Designing a minibinder against a bacterial 8-oxo-dGTP diphosphatase

This site mixes greasy and charged chemistry. Aliphatic and aromatic side chains lie among basic residues and acidic loops, so a binder has to cover the hydrophobic surface without stranding charges that would otherwise be in water. The target is a bacterial 8-oxo-dGTP diphosphatase, an enzyme that clears an oxidized nucleotide, and the binder is a helical protein of 64 residues.

Target sequence: MNDLANTGKRLLLVAACALVDTDGRVLLAQRPEGKQFAGLWEFPGGKVEPGETPEQCIIRELHEEIGIETDIPCLAPLTFASHSYDDFHLLMPLFVCRRFRGIAQPREGQALKWVRPREMRDYPMPPADAPLIPFLIDLL

Starting binder: SAALDALIEALIDVAEEKGKENLEEVVEANASFFKEYPKLKSEFIKKIKENKDAALEFLKKYLQ

Folding the sequences together gives this model.
Amino acid sequence: MNDLANTGKRLLLVAACALVDTDGRVLLAQRPEGKQFAGLWEFPGGKVEPGETPEQCIIRELHEEIGIETDIPCLAPLTFASHSYDDFHLLMPLFVCRRFRGIAQPREGQALKWVRPREMRDYPMPPADAPLIPFLIDLL
Amino acid sequence: SAALDALIEALIDVAEEKGKENLEEVVEANASFFKEYPKLKSEFIKKIKENKDAALEFLKKYLQ
């Protein structure tokens, strides 16, 4: 429900996913050369499109971005980022997924890295993603 | 593709609604966003000064 024209501030709903491997590492994806903000690391995910739930968005984005398959019951909500800008407000739920199929492949030219939660702070991340790290450290 | 692409897409929508003649106003009205992304800010302002018609296409390239 994104009624920006009537409220004066756009709501941006973005779903993100922390994939957790059997060793407790979390997958981060680095924005590739040629894109703006190249070099920043982020959780996989994307904008929730009309007609889909945040969970459906994650399933679509994991497949598109890195070739990973999973199921809605395997997505556990952990926390969310909530960040105001002048004309829009970002709301970004973060799901945790420990059960998935396939091997993560960089389908969009990104670098992929499985990172220990306590080491994630060594990776430059966007302002919306970085504050989520402590929740993952506490969980894992 | 995470929050950055969604934010850039939303900024493009605002810029299209305001029109090419008001793009500097878009930068001013979204100062808190551009404070976090100063490289994008400087490149967008440069494009506005060079060719207003091309400035929106510049932003759209960040989504590709």
């Amino acid at each position: 429900m994104n009624d920006l024209a009537n409220t004066g501030k756009r709501l941006l709903l973005v779903a993100a996913c922390a994939l957790v491997d059997t060793d407790g590492r979390v997958l981060l994806a680095q924005r590739p050369e040629g894109k703006q903000f190249a070099g920043l690391w982020e959780f996989p995910g994307g904008k929730v499109e009309p007609g889909e739930t945040p969970e459906q968005c994650i399933i679509r984005e994991l497949h598109e971005e890195i070739g990973i398959e999973t199921d809605i019951p395997c997505l556990a909500p952990l926390t969310f980022a909530s960040h105001s800008y002048d004309d829009f407000h970002l709301l970004m739920p973060l799901f945790v997924c420990r059960r998935f199929r396939g091997i993560a492949q960089p389908r969009e030219g990104q670098a992929l890295k499985w990172v220990r939660p306590r080491e994630m702070r060594d990776y430059p991340m966007p302002p919306a993603d970085a504050p989520l790290i402590p929740f993952l450290i506490d969980l894992l | 593709s995470a929050a950055l692409d969604a934010l850039i897409e939303a900024l493009i929508d605002v810029a299209e609604e305001k029109g090419k003649e008001n793009l500097e106003e878009v930068v001013e009205a979204n100062a808190s966003f551009f404070k976090e992304y100063p490289k994008l800010k400087s490149e967008f302002i440069k494009k506005i000064k060079e060719n207003k018609d091309a400035a929106l296409e510049f932003l759209k390239k960040y989504l590709q």

All structures and outcomes here are computed predictions about the interface, not measurements. Each variant is built on the baseline, the best design so far, and compared with it. Mutations always refer to the binder.

1. Would ordering S1H, S32R and Y37M give a better binder? The binder's S1 makes a backbone hydrogen bond to target G46, S32 hydrogen-bonds to target D86, and Y37 rests on target F37 and P127. Result: No, a worse one is predicted. No reliable bound structure emerges. Enlarging both serines and removing an aromatic ring could each spoil the fit, and the baseline stays.

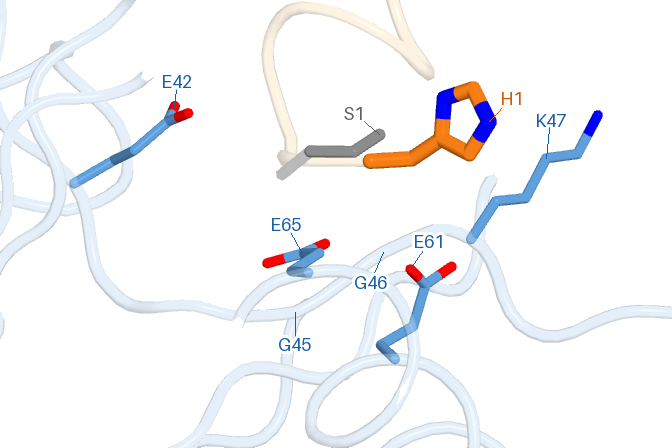
S1H near target E42, G45 and G46, with the old side chain in gray, the new one in orange and target residues in blue. Here and below, any dashes link polar atoms that lie close in one sampled model; the discussion ignores those that don't recur across predictions.

2. Do L7A and A10P leave affinity intact? Both positions are in the first helix and touch target L12 and F88, with L7 also reaching target Y85. Result: No, predicted affinity drops sharply. The model cannot place this binder with confidence. Alanine probably leaves a hydrophobic gap, while proline, lacking a backbone NH, tends to break a helix.

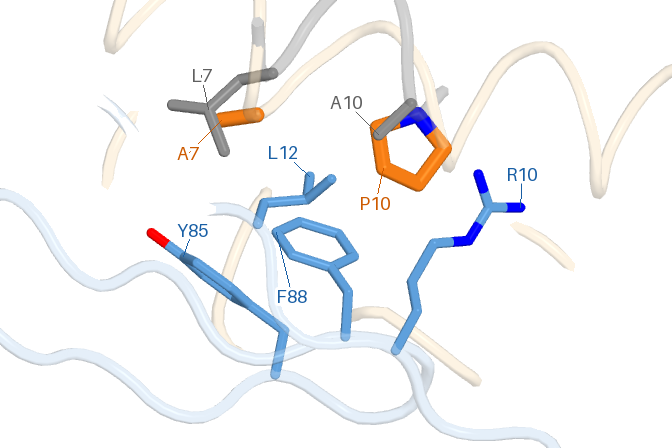
L7A and A10P beside target L12, Y85 and F88.

3. What do V14M, F33K and Y37F do to the strength of the complex? The binder's V14 grazes target R10 and D87, F33 lies against target Y85 and F88, and Y37 covers target F37 and P127. Result: They weaken it greatly in the prediction, and the binding mode becomes uncertain. Putting a charged lysine against aromatic rings is the likeliest cost, though it is not tested alone.

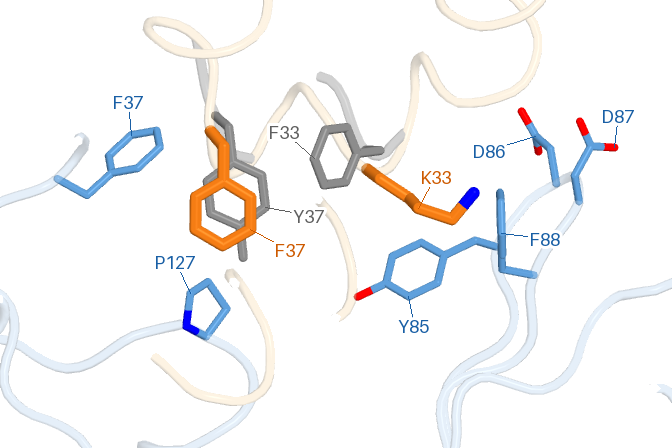
F33K and Y37F with target F37, Y85, F88 and P127.

4. Assume A2P, N30L and L40F are introduced. Is binding predicted to drop? The binder's A2 touches target E42, loop residue N30 hydrogen-bonds to target D87, and L40, in the fourth helix, meets target F37. Result: Yes, steeply, with no trustworthy complex to inspect. Proline may constrain the N-terminus, and leucine cannot replace asparagine's hydrogen bond, but the three effects cannot be separated.

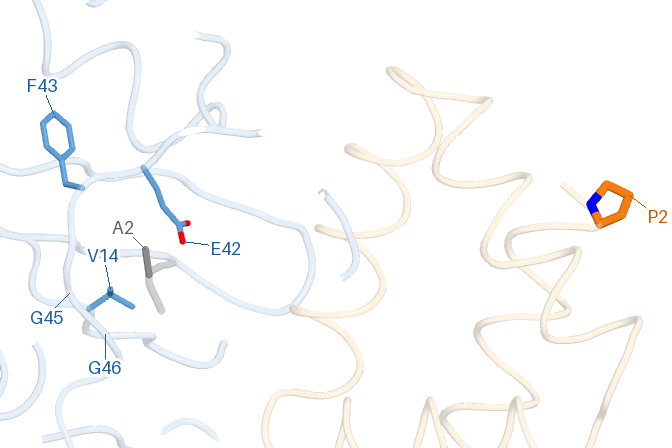
A2P near target E42, F43 and G46, with the variant laid onto the earlier design's pose.

5. Would L7M, A29S and A31P make a better binder? The binder's L7 sits against target L12, Y85 and F88, A29 brushes target D86 and D87, and A31 bonds to target D86 through its backbone. Result: Yes, a better one is predicted, and all three carry forward. M7 keeps leucine's partners and adds target L90, perhaps because it is longer and more flexible. P31 trades the hydrogen bond for packing against D86, early in the third helix, where proline is easier to accommodate. S29 remains peripheral, while S1 gains contacts with target F43, M92 and D129.

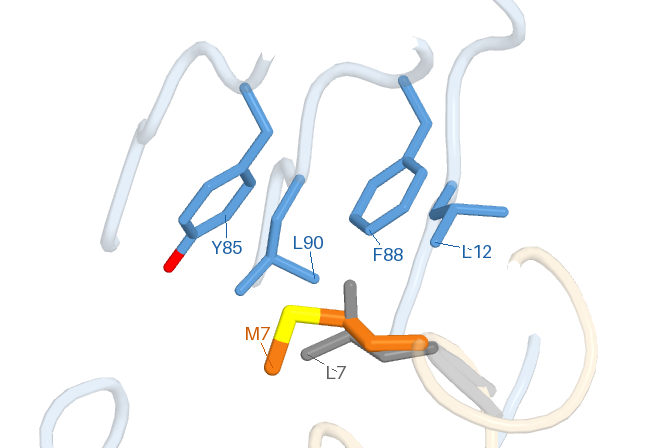
L7M among target L12, Y85, F88 and L90.

6. Does affinity survive A10N and D13S? In the first helix, A10 touches target L12 and F88, and D13 now forms a salt bridge with target R10. Result: No, predicted affinity falls. N10 hydrogen-bonds to that arginine but leaves L12, and S13 hardly reaches the arginine. A neutral hydrogen bond seems poor payment for an ion pair and a hydrophobic contact.

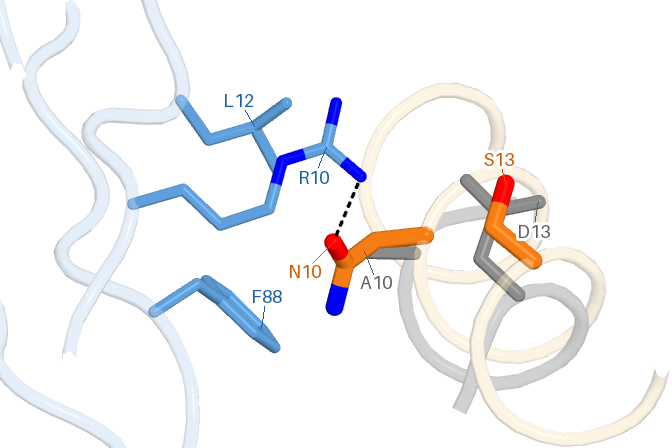
A10N and D13S with target R10, L12 and F88.

7. How do S1N, E36D and Y62R affect the strength of the complex? The binder's S1 engages target F43, M92 and D129, E36 contacts target Y85 and P127, and Y62 lies along target G34, K35 and Q36. Result: Nothing notable is predicted, so the baseline stays. N1 makes hydrogen bonds to target E42, F43 and D129. The shorter D36 keeps the hydrogen bond to Y85 but loses its packing, and R62 retains only Q36. Gains and losses may cancel.

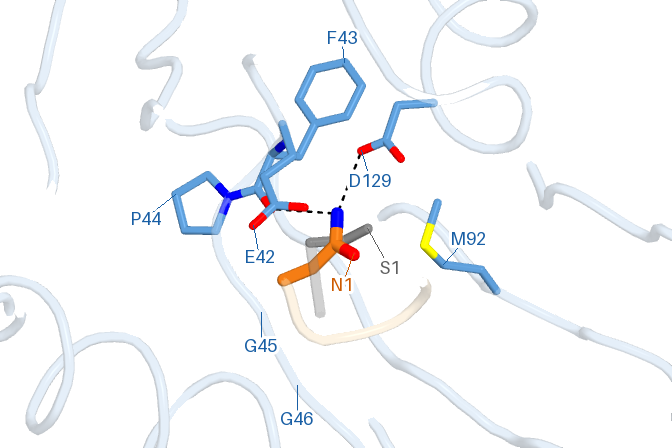
S1N near target E42, F43, M92 and D129.

8. With F58Y and K61R in place, is binding predicted to drop? In the fifth helix, F58 leans on target Q36 and K61 just skims target G34. Result: No, it is predicted to stay level, and neither is adopted. Y58 hydrogen-bonds to Q36, and R61 finds no lasting partner. A hydrogen bond at the rim may gain little because water offers much the same.

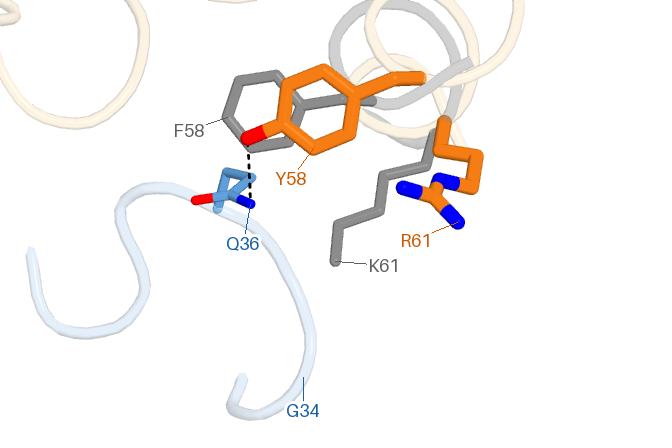
F58Y and K61R beside target G34 and Q36.

9. Would ordering L4I and Y62V improve on the baseline? The binder's L4, in the first helix, touches target R31 and F37, while Y62 follows the target loop from G34 to Q36. Result: Yes, the prediction is a better binder, and both are kept. I4 contacts target F37 and P126, and V62 contacts target Q36 and F37. The two branched side chains may enclose that phenylalanine more closely, though neither earns the credit alone.

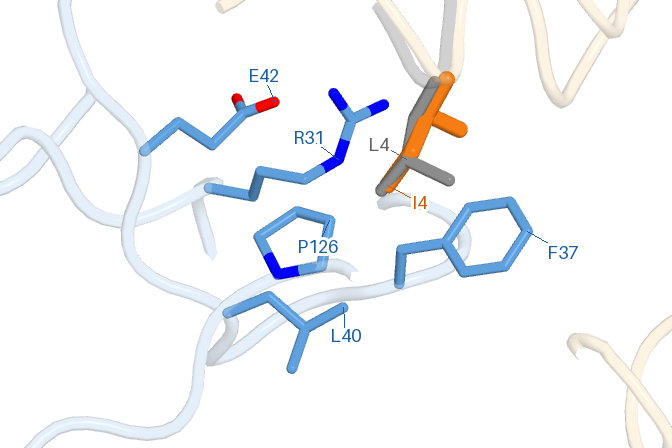
L4I with target R31, F37 and P126.

10. Do S1R, A2L and L40A preserve affinity? The binder's S1 hydrogen-bonds to target E42, F43 and D129, A2 touches target G46, and L40 meets target F37. Result: No, computed affinity declines. R1 forms salt bridges with target E65 and E108 but abandons serine's network. L2 touches target E42, and A40 still reaches F37 with less surface. The bulkier N-terminus probably no longer fits its original pocket.

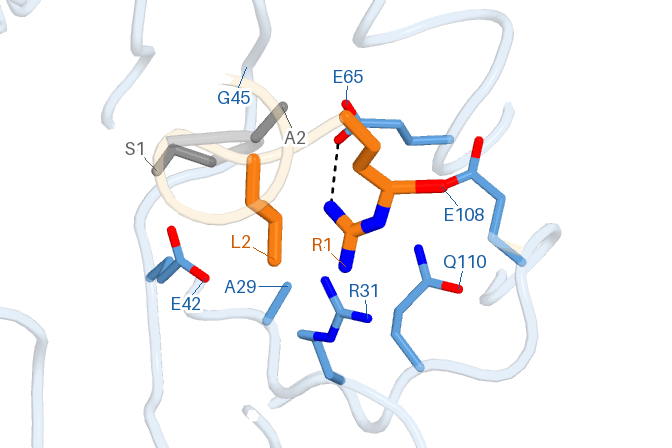
S1R and A2L near target E42, E65 and E108, with the old binder laid onto the new pose.

11. What do L40F and A55G do to the complex? The binder's L40 contacts target F37, whereas A55, in the fifth helix, has no consistent target partner. Result: They strengthen it in the model, and both join the baseline. F40 spans target Q36 and F37, while G55 stays off the interface. The broader ring is the probable source of the gain. Its presence in variant 4 suggests that the loss there came from the accompanying mutations or the different background.

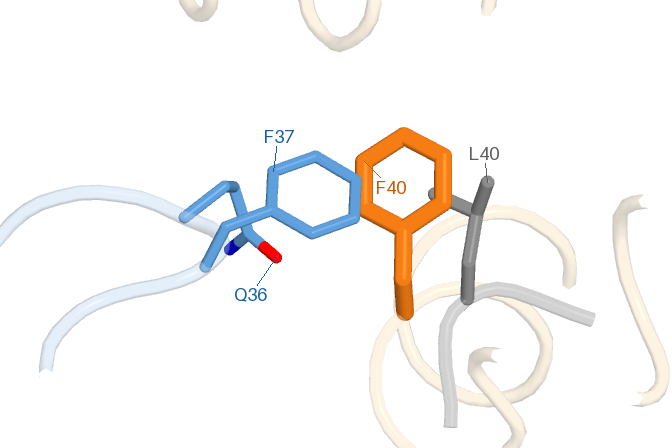
L40F against target Q36 and F37.

12. Suppose I45E, F58L and K61E are introduced. Is binding expected to fall? The binder's F58 lies against target Q36, while I45, in the fourth helix, and K61 make no regular contact. Result: Yes, it is predicted to fall. None of the new residues holds the target, and the binder's A3 and M7 lose target L90 and Y85, respectively. New salt bridges elsewhere do not compensate. Leucine may be too small to replace the ring.

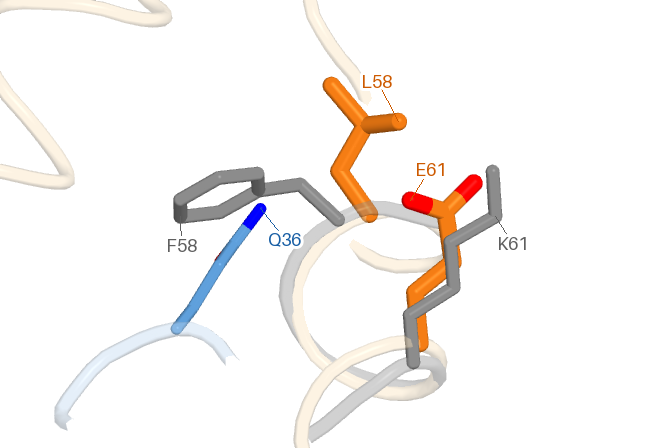
F58L and K61E near target Q36.

13. Would V14E, I45E and K61E give a better binder? The binder's V14, in the first helix, now touches target D87, and the other two lie off the interface. Result: No, an equivalent one is predicted, so the baseline is unchanged. E14 puts a negative charge near D87 and the binder's N30 loses its hold on that aspartate, at no evident net cost. Since I45E and K61E are tolerated here, F58L becomes the main suspect in variant 12.

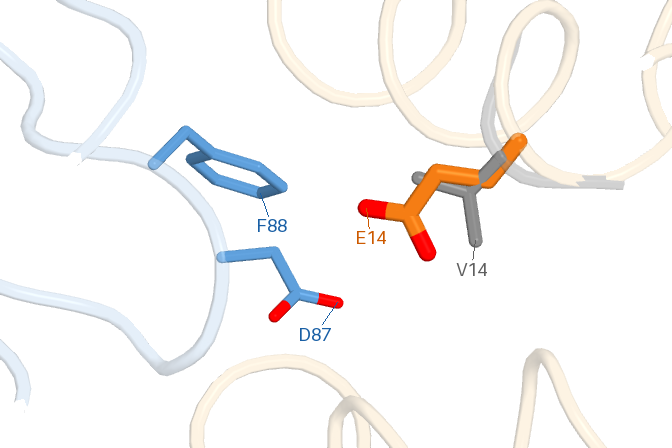
V14E beside target D87 and F88.

14. Do A6T and A10K leave affinity intact? In the first helix, A6 touches target K47, and A10 sits against target L12 and F88. Result: No, modelled affinity drops heavily. T6 adds a contact with target V14. K10 keeps alanine's partners but brings a positive charge close to target R10 and K47, and neighbouring contacts, including binder L11 with target F88, disappear. Repulsion and crowding are the likely causes.

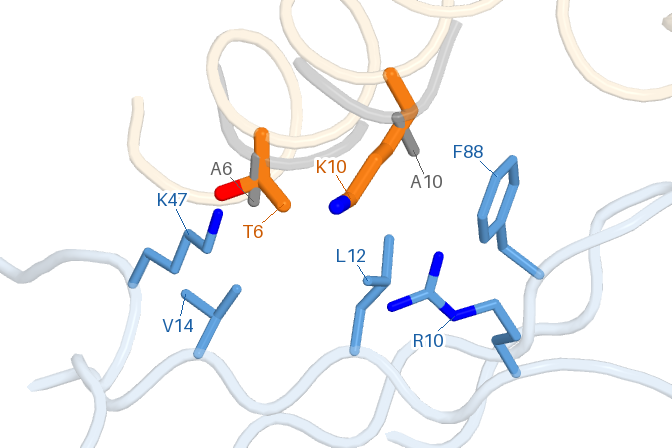
A6T and A10K among target R10, L12, V14, K47 and F88.

15. What happens to the strength of the complex with S1Y, L11E and F40T? In the current model, the binder's S1 only lightly touches target R31, E42 and G45, L11 meets target F88, and F40 covers target Q36 and F37. Result: It is predicted to weaken greatly, and no dependable docking remains. Tyrosine may crowd the N-terminus, while the other mutations replace hydrophobic contacts with charged or polar groups.

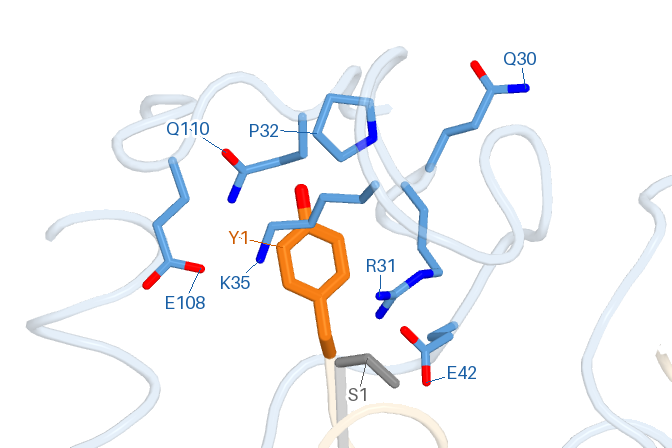
S1Y near target R31, K35, E42 and E108.

16. Assume N30Y, F33Y and E36G are introduced. Is binding predicted to drop? The binder's N30 hydrogen-bonds to target D87. In the third helix, F33 rests on target Y85, while E36 hydrogen-bonds to Y85 and touches target P127. Result: Yes, a drop is predicted. Y30 lies against target D86 and D87, and Y33 takes over the hydrogen bond to D87, but G36 contacts nothing. Losing glutamate's contacts, and loosening the helix with glycine, may outweigh what the tyrosines add.

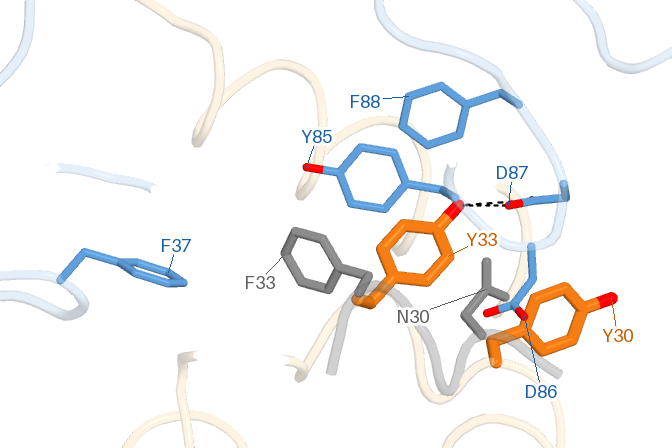
N30Y and F33Y with target Y85, D86, D87 and F88.

17. Would ordering A6V, K52P and K61E give a better binder? The binder's A6 touches target K47, while K52 and K61, in the fifth helix, have no stable target contacts. Result: Yes, a better one is predicted, and all three are kept. V6 reaches target L12 and V14 as well as K47, whereas P52 and E61 remain off the interface. Filling hydrophobic space is the simplest explanation, although indirect effects from the other two are possible.

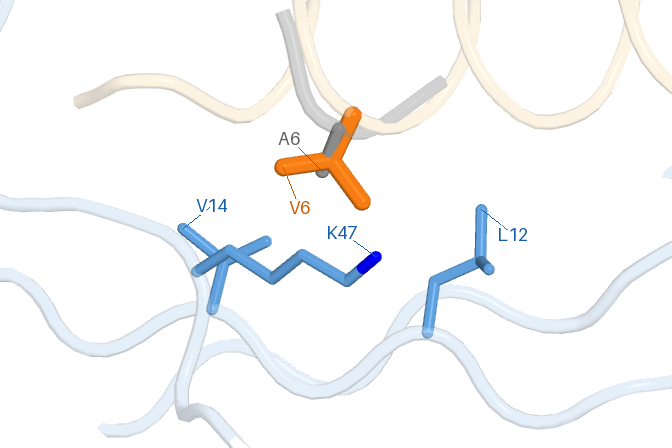
A6V with target L12, V14 and K47.

Variant 17 is the best design overall, predicted to bind far better than the start, with a confidently modelled interface. It carries L4I, A6V, L7M, A29S, A31P, L40F, K52P, A55G, K61E and Y62V.

Final binder: SAAIDVMIEALIDVAEEKGKENLEEVVESNPSFFKEYPKFKSEFIKKIKENPDAGLEFLKEVLQ

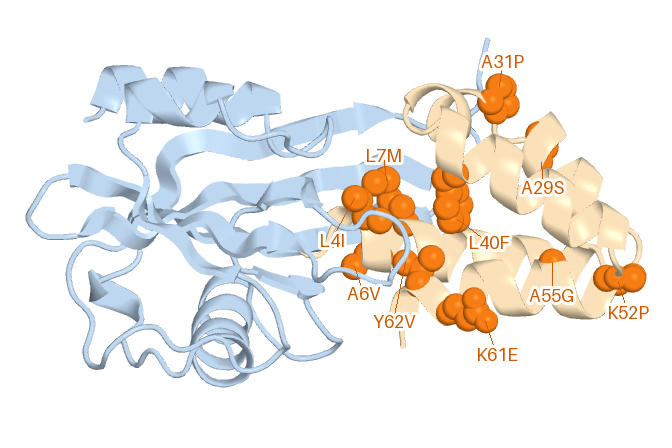
The final complex, with the target in pale blue, the binder in pale orange and side chains that differ from the start as orange spheres.

What does this target want from a binder? The predictions favor a first helix with a hydrophobic face: V6, M7, a small A10 and L11 cover the patch formed by target L12, V14, Y85 and F88. Alongside them, the binder's D5, E9 and D13 pair with target R31, K47 and R10. Target F37 is the other hydrophobic centre, surrounded by binder I4, I8, Y37, F40 and V62.

The models also favor an aromatic residue at binder position 33 against target Y85, and another at 58 against target Q36. Binder N30, S32 and E36 supply hydrogen bonds to target D87, D86 and Y85. Position 1 appears to suit a compact polar residue, serine or asparagine.

Predicted losses accompany bulky residues at position 1, proline, asparagine or lysine at position 10, charges at 11 or 33, and smaller side chains at 7, 40 or 58. These mutations all come in combinations, so each warning is an inference. Overall, the predictions favor extending hydrophobic contact while preserving the polar pairings around it.